The target, an anti-sigma factor antagonist from Mesoaciditogaceae: MEIRKNGNDSLAILKGELDAYQSIDFKKRMIEEAINATNKRILVDMTNLSYIDSAGLGALVSLLKRANEGSKEIRFFGMRNNVKKIFELTKLNMIFKIFDTYEEASA

The starting binder, a nanobody: DVQLQESGGGLVQAGGSLRLSCAASGSTISDMLWGWWRQAPGKEREFVARILGGFPTALADSVKGRFTISIDSAENTLALQMNRLKPEDTAVYYCFALLLGLYWGQGTQVTVSS

The predicted pose of the binder on its target:
Amino acid sequence: MEIRKNGNDSLAILKGELDAYQSIDFKKRMIEEAINATNKRILVDMTNLSYIDSAGLGALVSLLKRANEGSKEIRFFGMRNNVKKIFELTKLNMIFKIFDTYEEASA
Amino acid sequence: DVQLQESGGGLVQAGGSLRLSCAASGSTISDMLWGWWRQAPGKEREFVARILGGFPTALADSVKGRFTISIDSAENTLALQMNRLKPEDTAVYYCFALLLGLYWGQGTQVTVSS
């Protein structure tokens, strides 16, 4: 995972897998480097995320709640169709801000 | 490690009401996504409702206006109030929690007689 800053945005670029093991480090780094940053908005690039399980999904939900508590806007883009379907079935798409592209998420 | 225990299931006549509860125990449980799924005989599990503190609740379209989900954070319990029950609501109702993993209860049977 790489985190970049651009203006008011923190861009977190996910790669590989988000499972139970990776989710602990993912959440810790996102809190320290994005939630606690001065930037007002967090963008999460999921384009190169090849795998996510229930632990990874739980980490995203926890991150959303932490961003909301810290008055940070958080947006997600590049979700693969299987991940989007899980969000729709659980109606998480109603509380997550999900976009197809960086351009849409950063507008 | 989270353990979930459902209660409140039973037999009820159509048009009646039932209140399900889910108690959570284990290590640290805070800020988790809670919810209910159900599984009718011969069907796949179906989403019923979810709650996450600080966000609007969501219910399946088939139960909107009839079911209400709530949480008692002091008691660490989740409730599902089910009103105007119909025979098609007959199912095993599973409590679930999503934190650093997906946790399920053992389920509680709800049977709605016509």

The site is mostly helical. Target residues L57, V61, L64, L92 and I95 offer a hydrophobic surface, with positive charges at K65 and at K91 in a loop. Numbering is sequential along each chain and follows no antibody scheme. All structures and changes in binding here are computed, not measured. Each design is built on and compared with the current lead, initially the starting binder.

Problem: What do two tyrosines, G54Y in CDR2 and L98Y in CDR3, do for the binder?

Solution: Predicted binding is reduced. Binder G54 only grazes target N68, while L98 rests against target S54, L57 and G58. The variant has no reliable pose. Crowding is plausible, but neither replacement can be singled out.

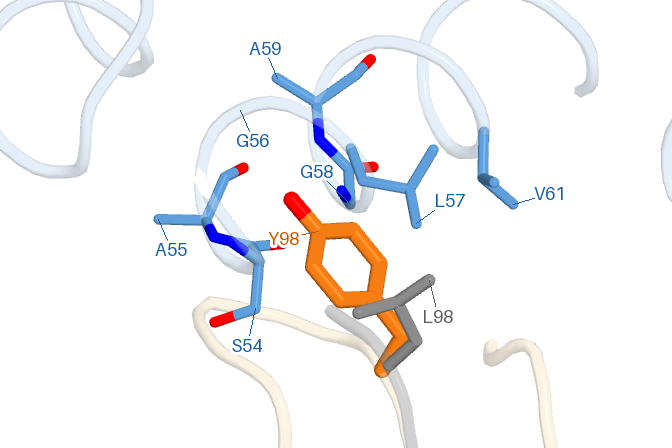
L98Y overlaid on the earlier pose near target S54, L57 and G58, with the old side chain gray, the new one orange and target residues blue. Only one of the repeated predictions is pictured each time, with dashes for its possible hydrogen bonds; the text counts only contacts that most of the models share.

Problem: How does A58G in CDR2 fare?

Solution: Predicted affinity falls sharply. The alanine sits against target K91, and with glycine the binder cannot be placed confidently. Losing the methyl group probably removes a useful contact and may loosen the backbone.

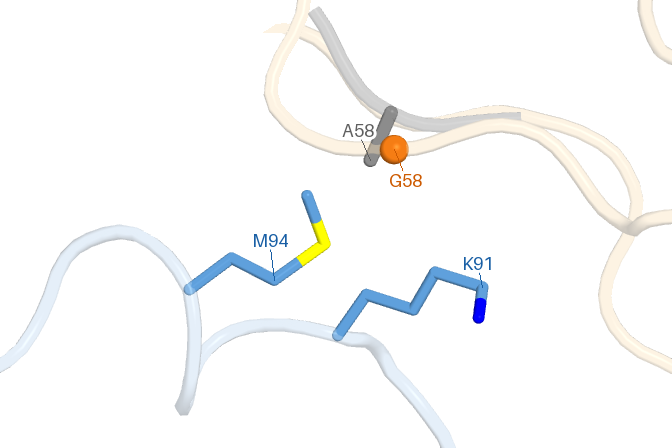
A58G overlaid on the earlier pose, beside target K91 and M94.

Problem: What happens with L33D in CDR1 and L59F in CDR2?

Solution: The pair is predicted to impair binding, and the pose becomes uncertain. Binder L33 contacts target L92, whereas L59 has no steady partner. A charge on that hydrophobic surface is a likely cost, though L59F may contribute.

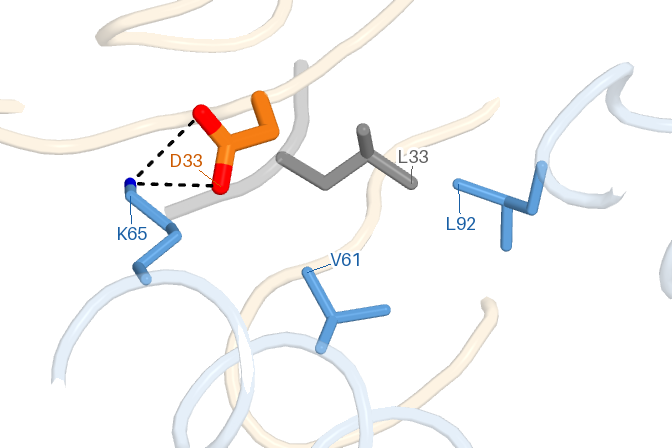
L33D with target V61, K65 and L92.

Problem: Does F55E in CDR2 suit the site?

Solution: This design is predicted to bind more weakly. The ring lies against target L64, N68 and I95, and glutamate yields no dependable pose. A carboxylate is presumably a poor cover for this largely nonpolar patch.

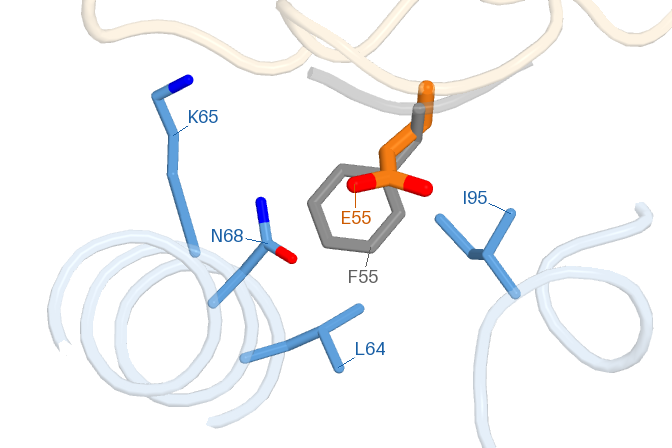
F55E overlaid on the earlier pose, with target L64, K65, N68 and I95.

Problem: What is the effect of L52Y in CDR2?

Solution: Predicted affinity falls. Leucine meets target V61, a natural pairing of aliphatic groups. Tyrosine may be too bulky there, although the model settles on no pose that could show it.

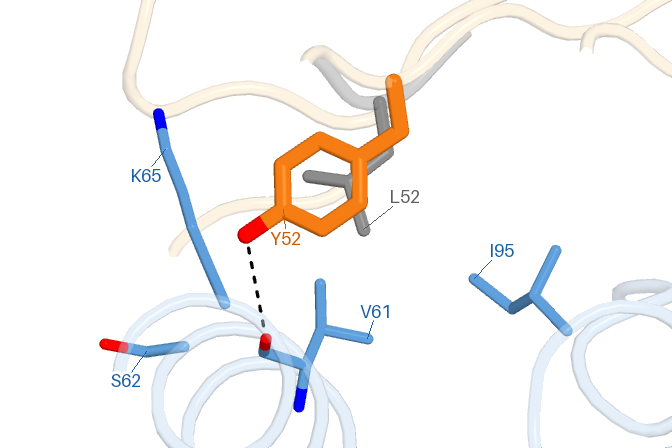
L52Y with target V61, S62, K65 and I95.

Problem: How do A58D and L98F behave together?

Solution: Predicted binding is reduced. Both replacements alter existing contacts, binder A58 with target K91 and binder L98 with target S54, L57 and G58. The new arrangement is uncertain, and their effects cannot be separated.

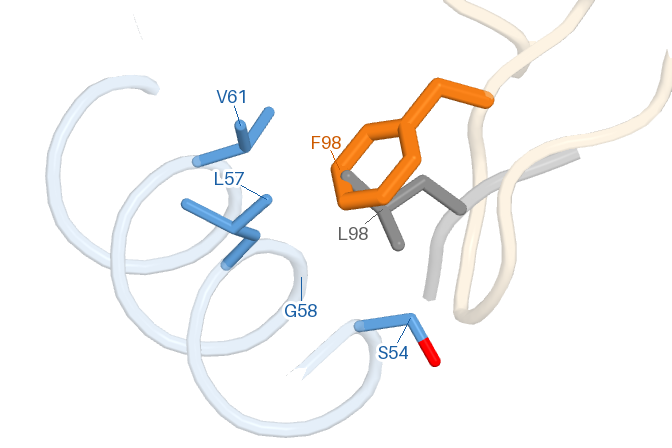
L98F with target S54, L57, G58 and V61.

Problem: What does L100D in CDR3 do?

Solution: Predicted affinity rises greatly, and this becomes the current lead. Both side chains merely brush target A55, so the local contact does not explain the gain. Elsewhere, binder D61 gains a salt bridge to target K91, although binder K64 also brings a like charge near that lysine. Aspartate may suit this peripheral position and let the binder settle differently.

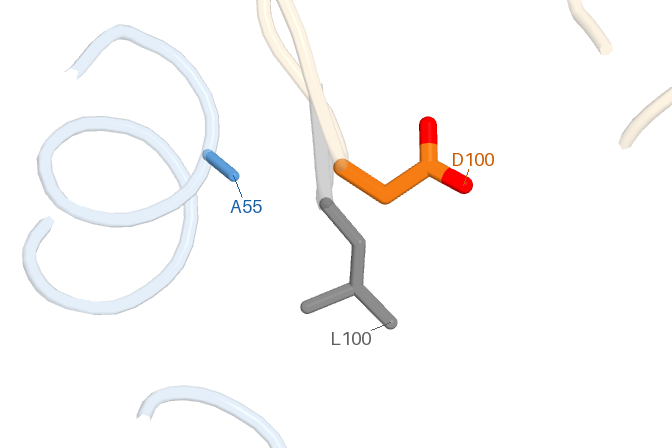
L100D beside target A55.

Problem: What follows from combining L52Q and F55Y?

Solution: Predicted binding is strongly reduced, with no trustworthy pose. In the current lead, L52 contacts target V61 and K65, and F55 contacts target L64, K65, N68 and I95. Both replacements add polarity to this cluster, and either could be responsible.

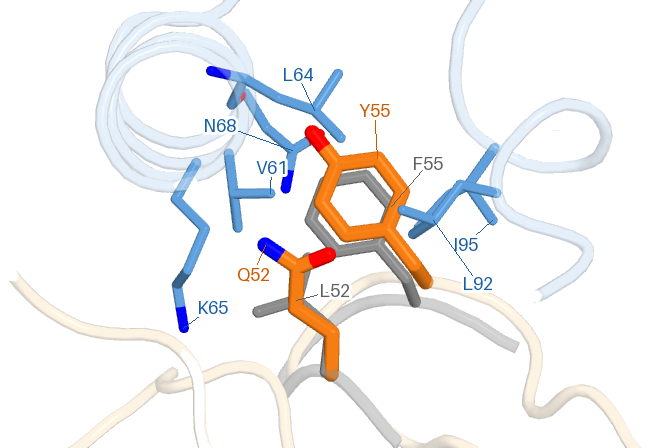
F55Y and L52Q overlaid on the earlier pose, near target V61, L64, K65 and I95.

Problem: How does the binder respond to G53E in CDR2?

Solution: Predicted binding is improved, and G53E joins L100D in the current lead. Glycine makes a backbone hydrogen bond to target K65, while glutamate only skims that residue in this model. Attraction between opposite charges might help, but no salt bridge appears and the cause remains unclear.

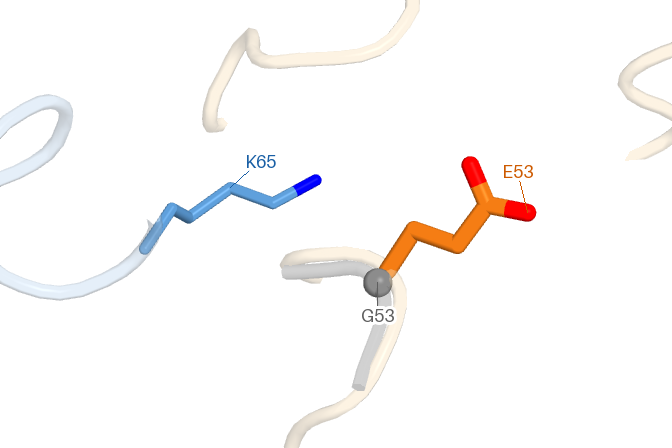
G53E beside target K65.

Problem: What about a glutamate near target K91, through A58E?

Solution: The design is predicted to bind much more weakly. Glutamate keeps the contact with target K91 and reaches target M94, and binder F47 also meets K91. However, binder D61 loses its salt bridge, L33 leaves target V61, and R50 leaves target L92. The longer acid seems to disturb its neighbors.

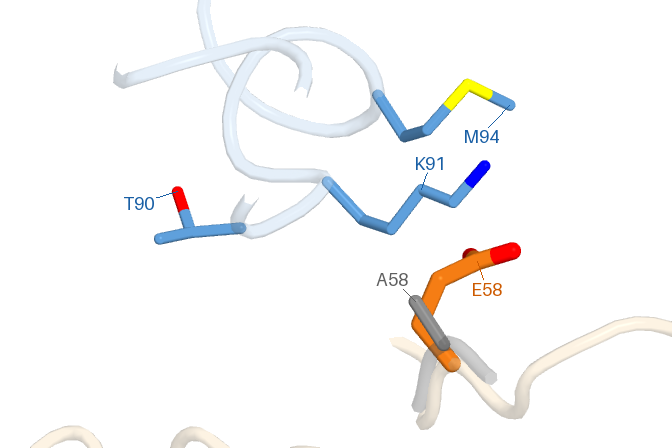
A58E with target T90, K91 and M94.

Problem: What comes of T28S and W34M in CDR1?

Solution: Predicted affinity rises, and both are carried forward. Neither position touches the target steadily, before or after. Binder R50 gains contact with target I95, and binder D31 no longer sits close to the like charge of target E69. The benefit is probably indirect and cannot be assigned to either replacement.

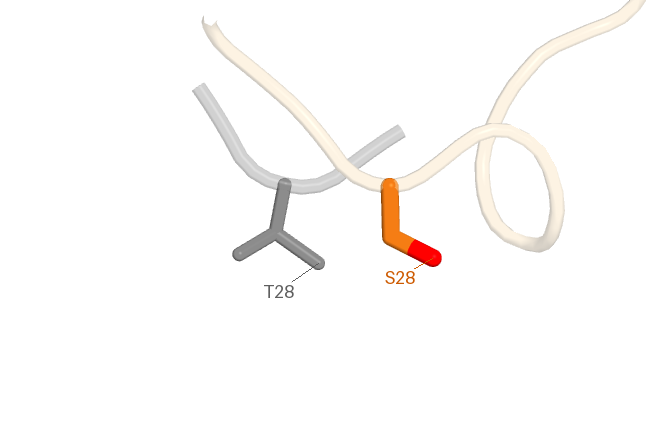
T28S, with no target residue close enough to be drawn.

Problem: What does L98F do on its own?

Solution: It is predicted to impair binding severely. The ring keeps target S54 and L57 and adds target D53 and I86, but gives up G58. The pose shifts, costing binder S30 its backbone hydrogen bond to target K65 and separating binder L33 and F47 from target V61 and T90. Leucine apparently fits a space that a ring overfills.

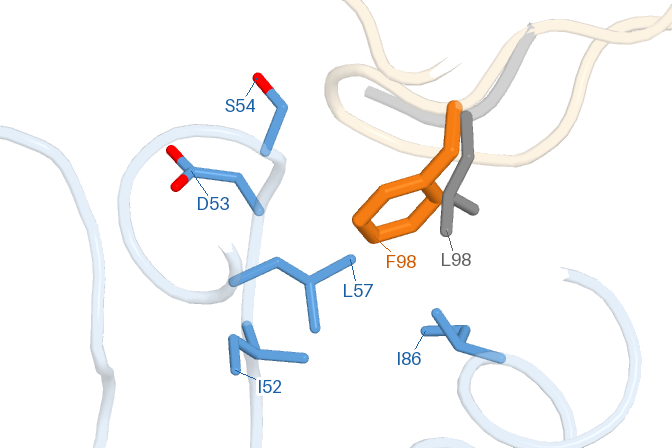
L98F with the old binder overlaid on the new pose, near target D53, S54, L57 and I86.

Problem: How does L52F compare with the current lead?

Solution: Predicted affinity falls steeply. Phenylalanine touches target V61 and K65 just as leucine does, yet binder D61 loses its salt bridge, R50 loses target L92, and L98 loses target S54. As with tyrosine, extra bulk may keep the rest of the interface from seating.

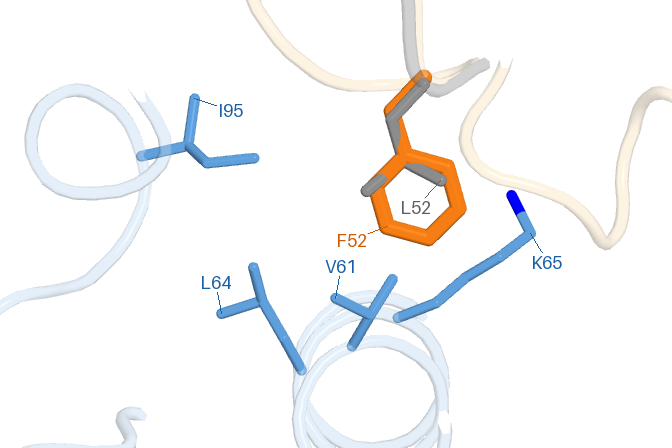
L52F with target V61, L64, K65 and I95.

Problem: What happens when E53Q turns an acid into an amide?

Solution: Predicted binding is essentially unchanged, so E53 stays. In the current lead its backbone hydrogen-bonds to target K65, which glutamine touches only lightly. This suggests that the negative charge is not essential here.

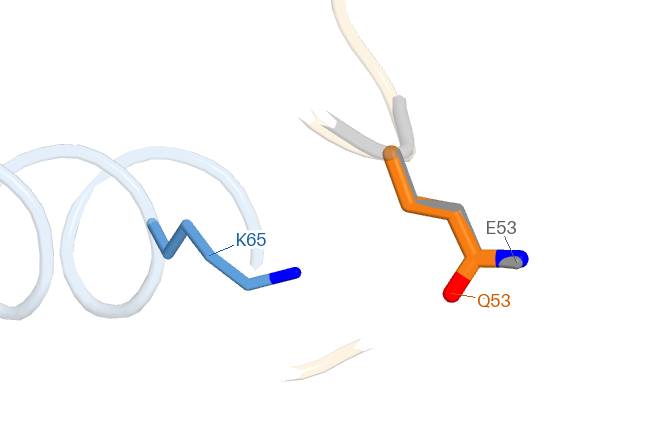
E53Q beside target K65.

Problem: How does a branched side chain fare in F55I?

Solution: Predicted binding is greatly reduced. Where phenylalanine spans target L64, K65, N68 and I95, isoleucine reaches only I95. Binder R50 also loses its hydrogen bonds to the backbone of target T90 and K91, and binder F47 parts from T90. Hydrophobicity without the ring's reach appears insufficient.

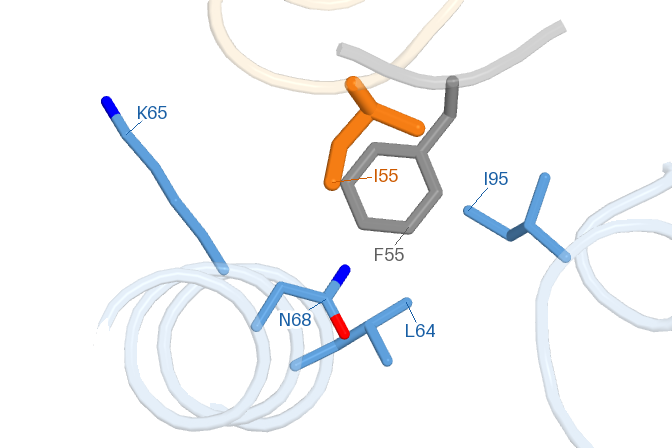
F55I with target L64, K65, N68 and I95.

Problem: What is the result of pairing L33M with D100F?

Solution: The pair is predicted to bind far more weakly. Methionine retains target L92 but loses V61. Binder residue 100 trades its light touch on target A55 for contact with target K27, and binder L102 loses a backbone hydrogen bond to target S54. Either replacement could account for the drop.

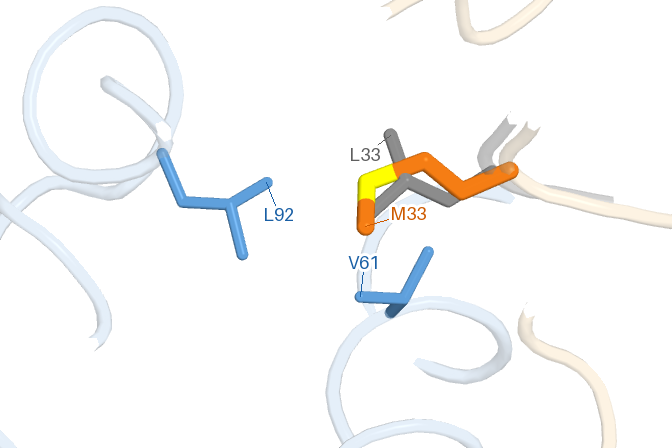
L33M with target V61 and L92.

Problem: What do S30D and E53M, both near target K65, do together?

Solution: Predicted affinity stays about level, and neither is kept. Binder residue 30 preserves its backbone hydrogen bond to K65, while residue 53 goes from such a bond to a glancing contact. Both positions seem tolerant, though opposing effects could cancel.

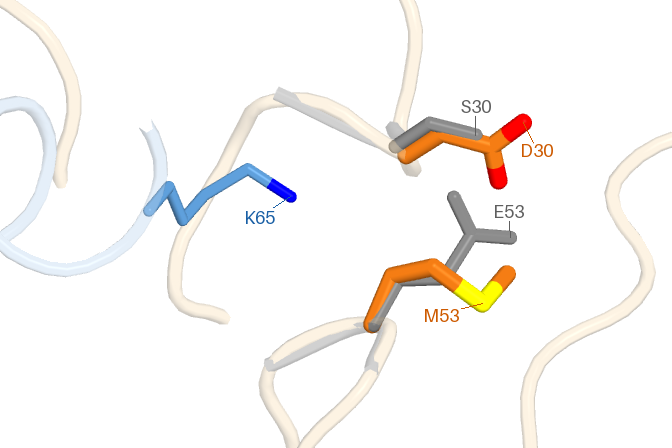
S30D and E53M around target K65.

Problem: How does F55H fare alongside L102F in CDR3?

Solution: Predicted affinity falls markedly. Histidine keeps target L64, N68 and I95 but loses K65. Binder residue 102 exchanges its backbone hydrogen bond to target S54 for packing against S54 and L57. Binder L33, W37 and E53 also lose their links to target V61, L89 and K65, respectively. The smaller, polar ring is a plausible cause, but L102F may share the blame.

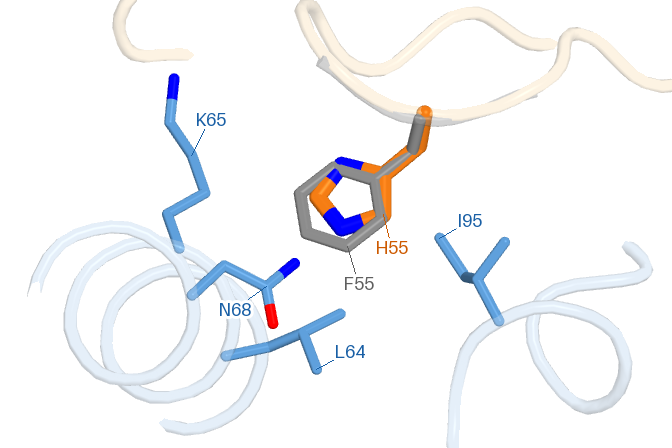
F55H with target L64, K65, N68 and I95.

Problem: What does a smaller side chain do in L52S?

Solution: Predicted binding is heavily reduced. Leucine lies against target V61 and K65, whereas serine leaves the pose unresolved. It is probably too short and polar to fill that space.

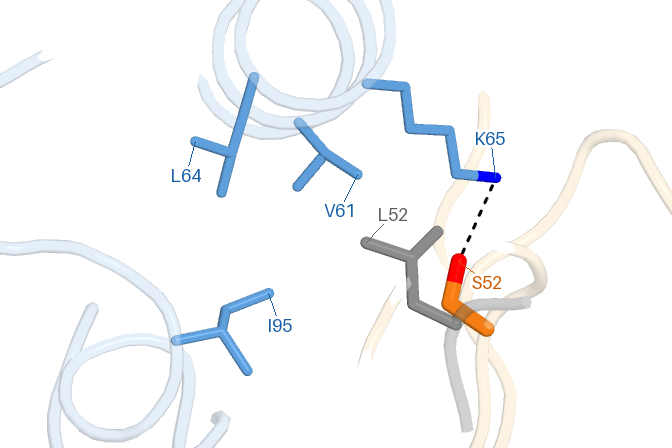
L52S with target V61, L64, K65 and I95.

The best design overall carries T28S, W34M, G53E and L100D. It has a confidently modelled interface and is predicted to bind much more tightly than the start.

Its sequence: DVQLQESGGGLVQAGGSLRLSCAASGSSISDMLMGWWRQAPGKEREFVARILEGFPTALADSVKGRFTISIDSAENTLALQMNRLKPEDTAVYYCFALLDGLYWGQGTQVTVSS

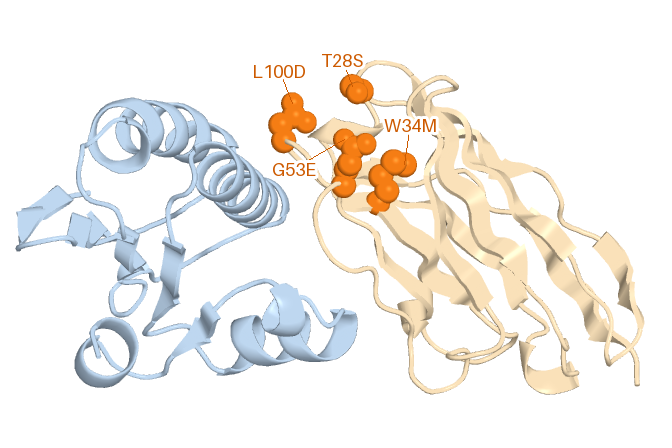
The final complex, with the target pale blue, the binder pale orange and side chains that differ from the start as orange spheres.

For this target, the predictions favor a hydrophobic center with closely matched side chains. That means binder L52 against target V61 and K65, binder F55 across target L64, K65, N68 and I95, and binder L98 against target S54, L57 and G58. Alanine suits position 58, where both glycine and glutamate do far worse. Binder L33 covers target V61 and L92, though its replacements appear only in pairs.

Around that center, the favored model has binder R50 hydrogen-bonding to the backbone of target T90 and K91, and binder D61 forming a salt bridge with K91. Binder S30, E53, L59 and L102 add backbone hydrogen bonds, while framework W37 and F47 meet target L89 and T90. At the edge, aspartate is preferred to leucine at binder position 100, and position 53 accepts glutamate or glutamine.

The predictions argue against aromatic rings at binder positions 52 and 98, serine at 52, and a charged or smaller residue at 55. They also warn against judging a side chain by its own contacts, since one that gains new partners can cost the binder better ones elsewhere.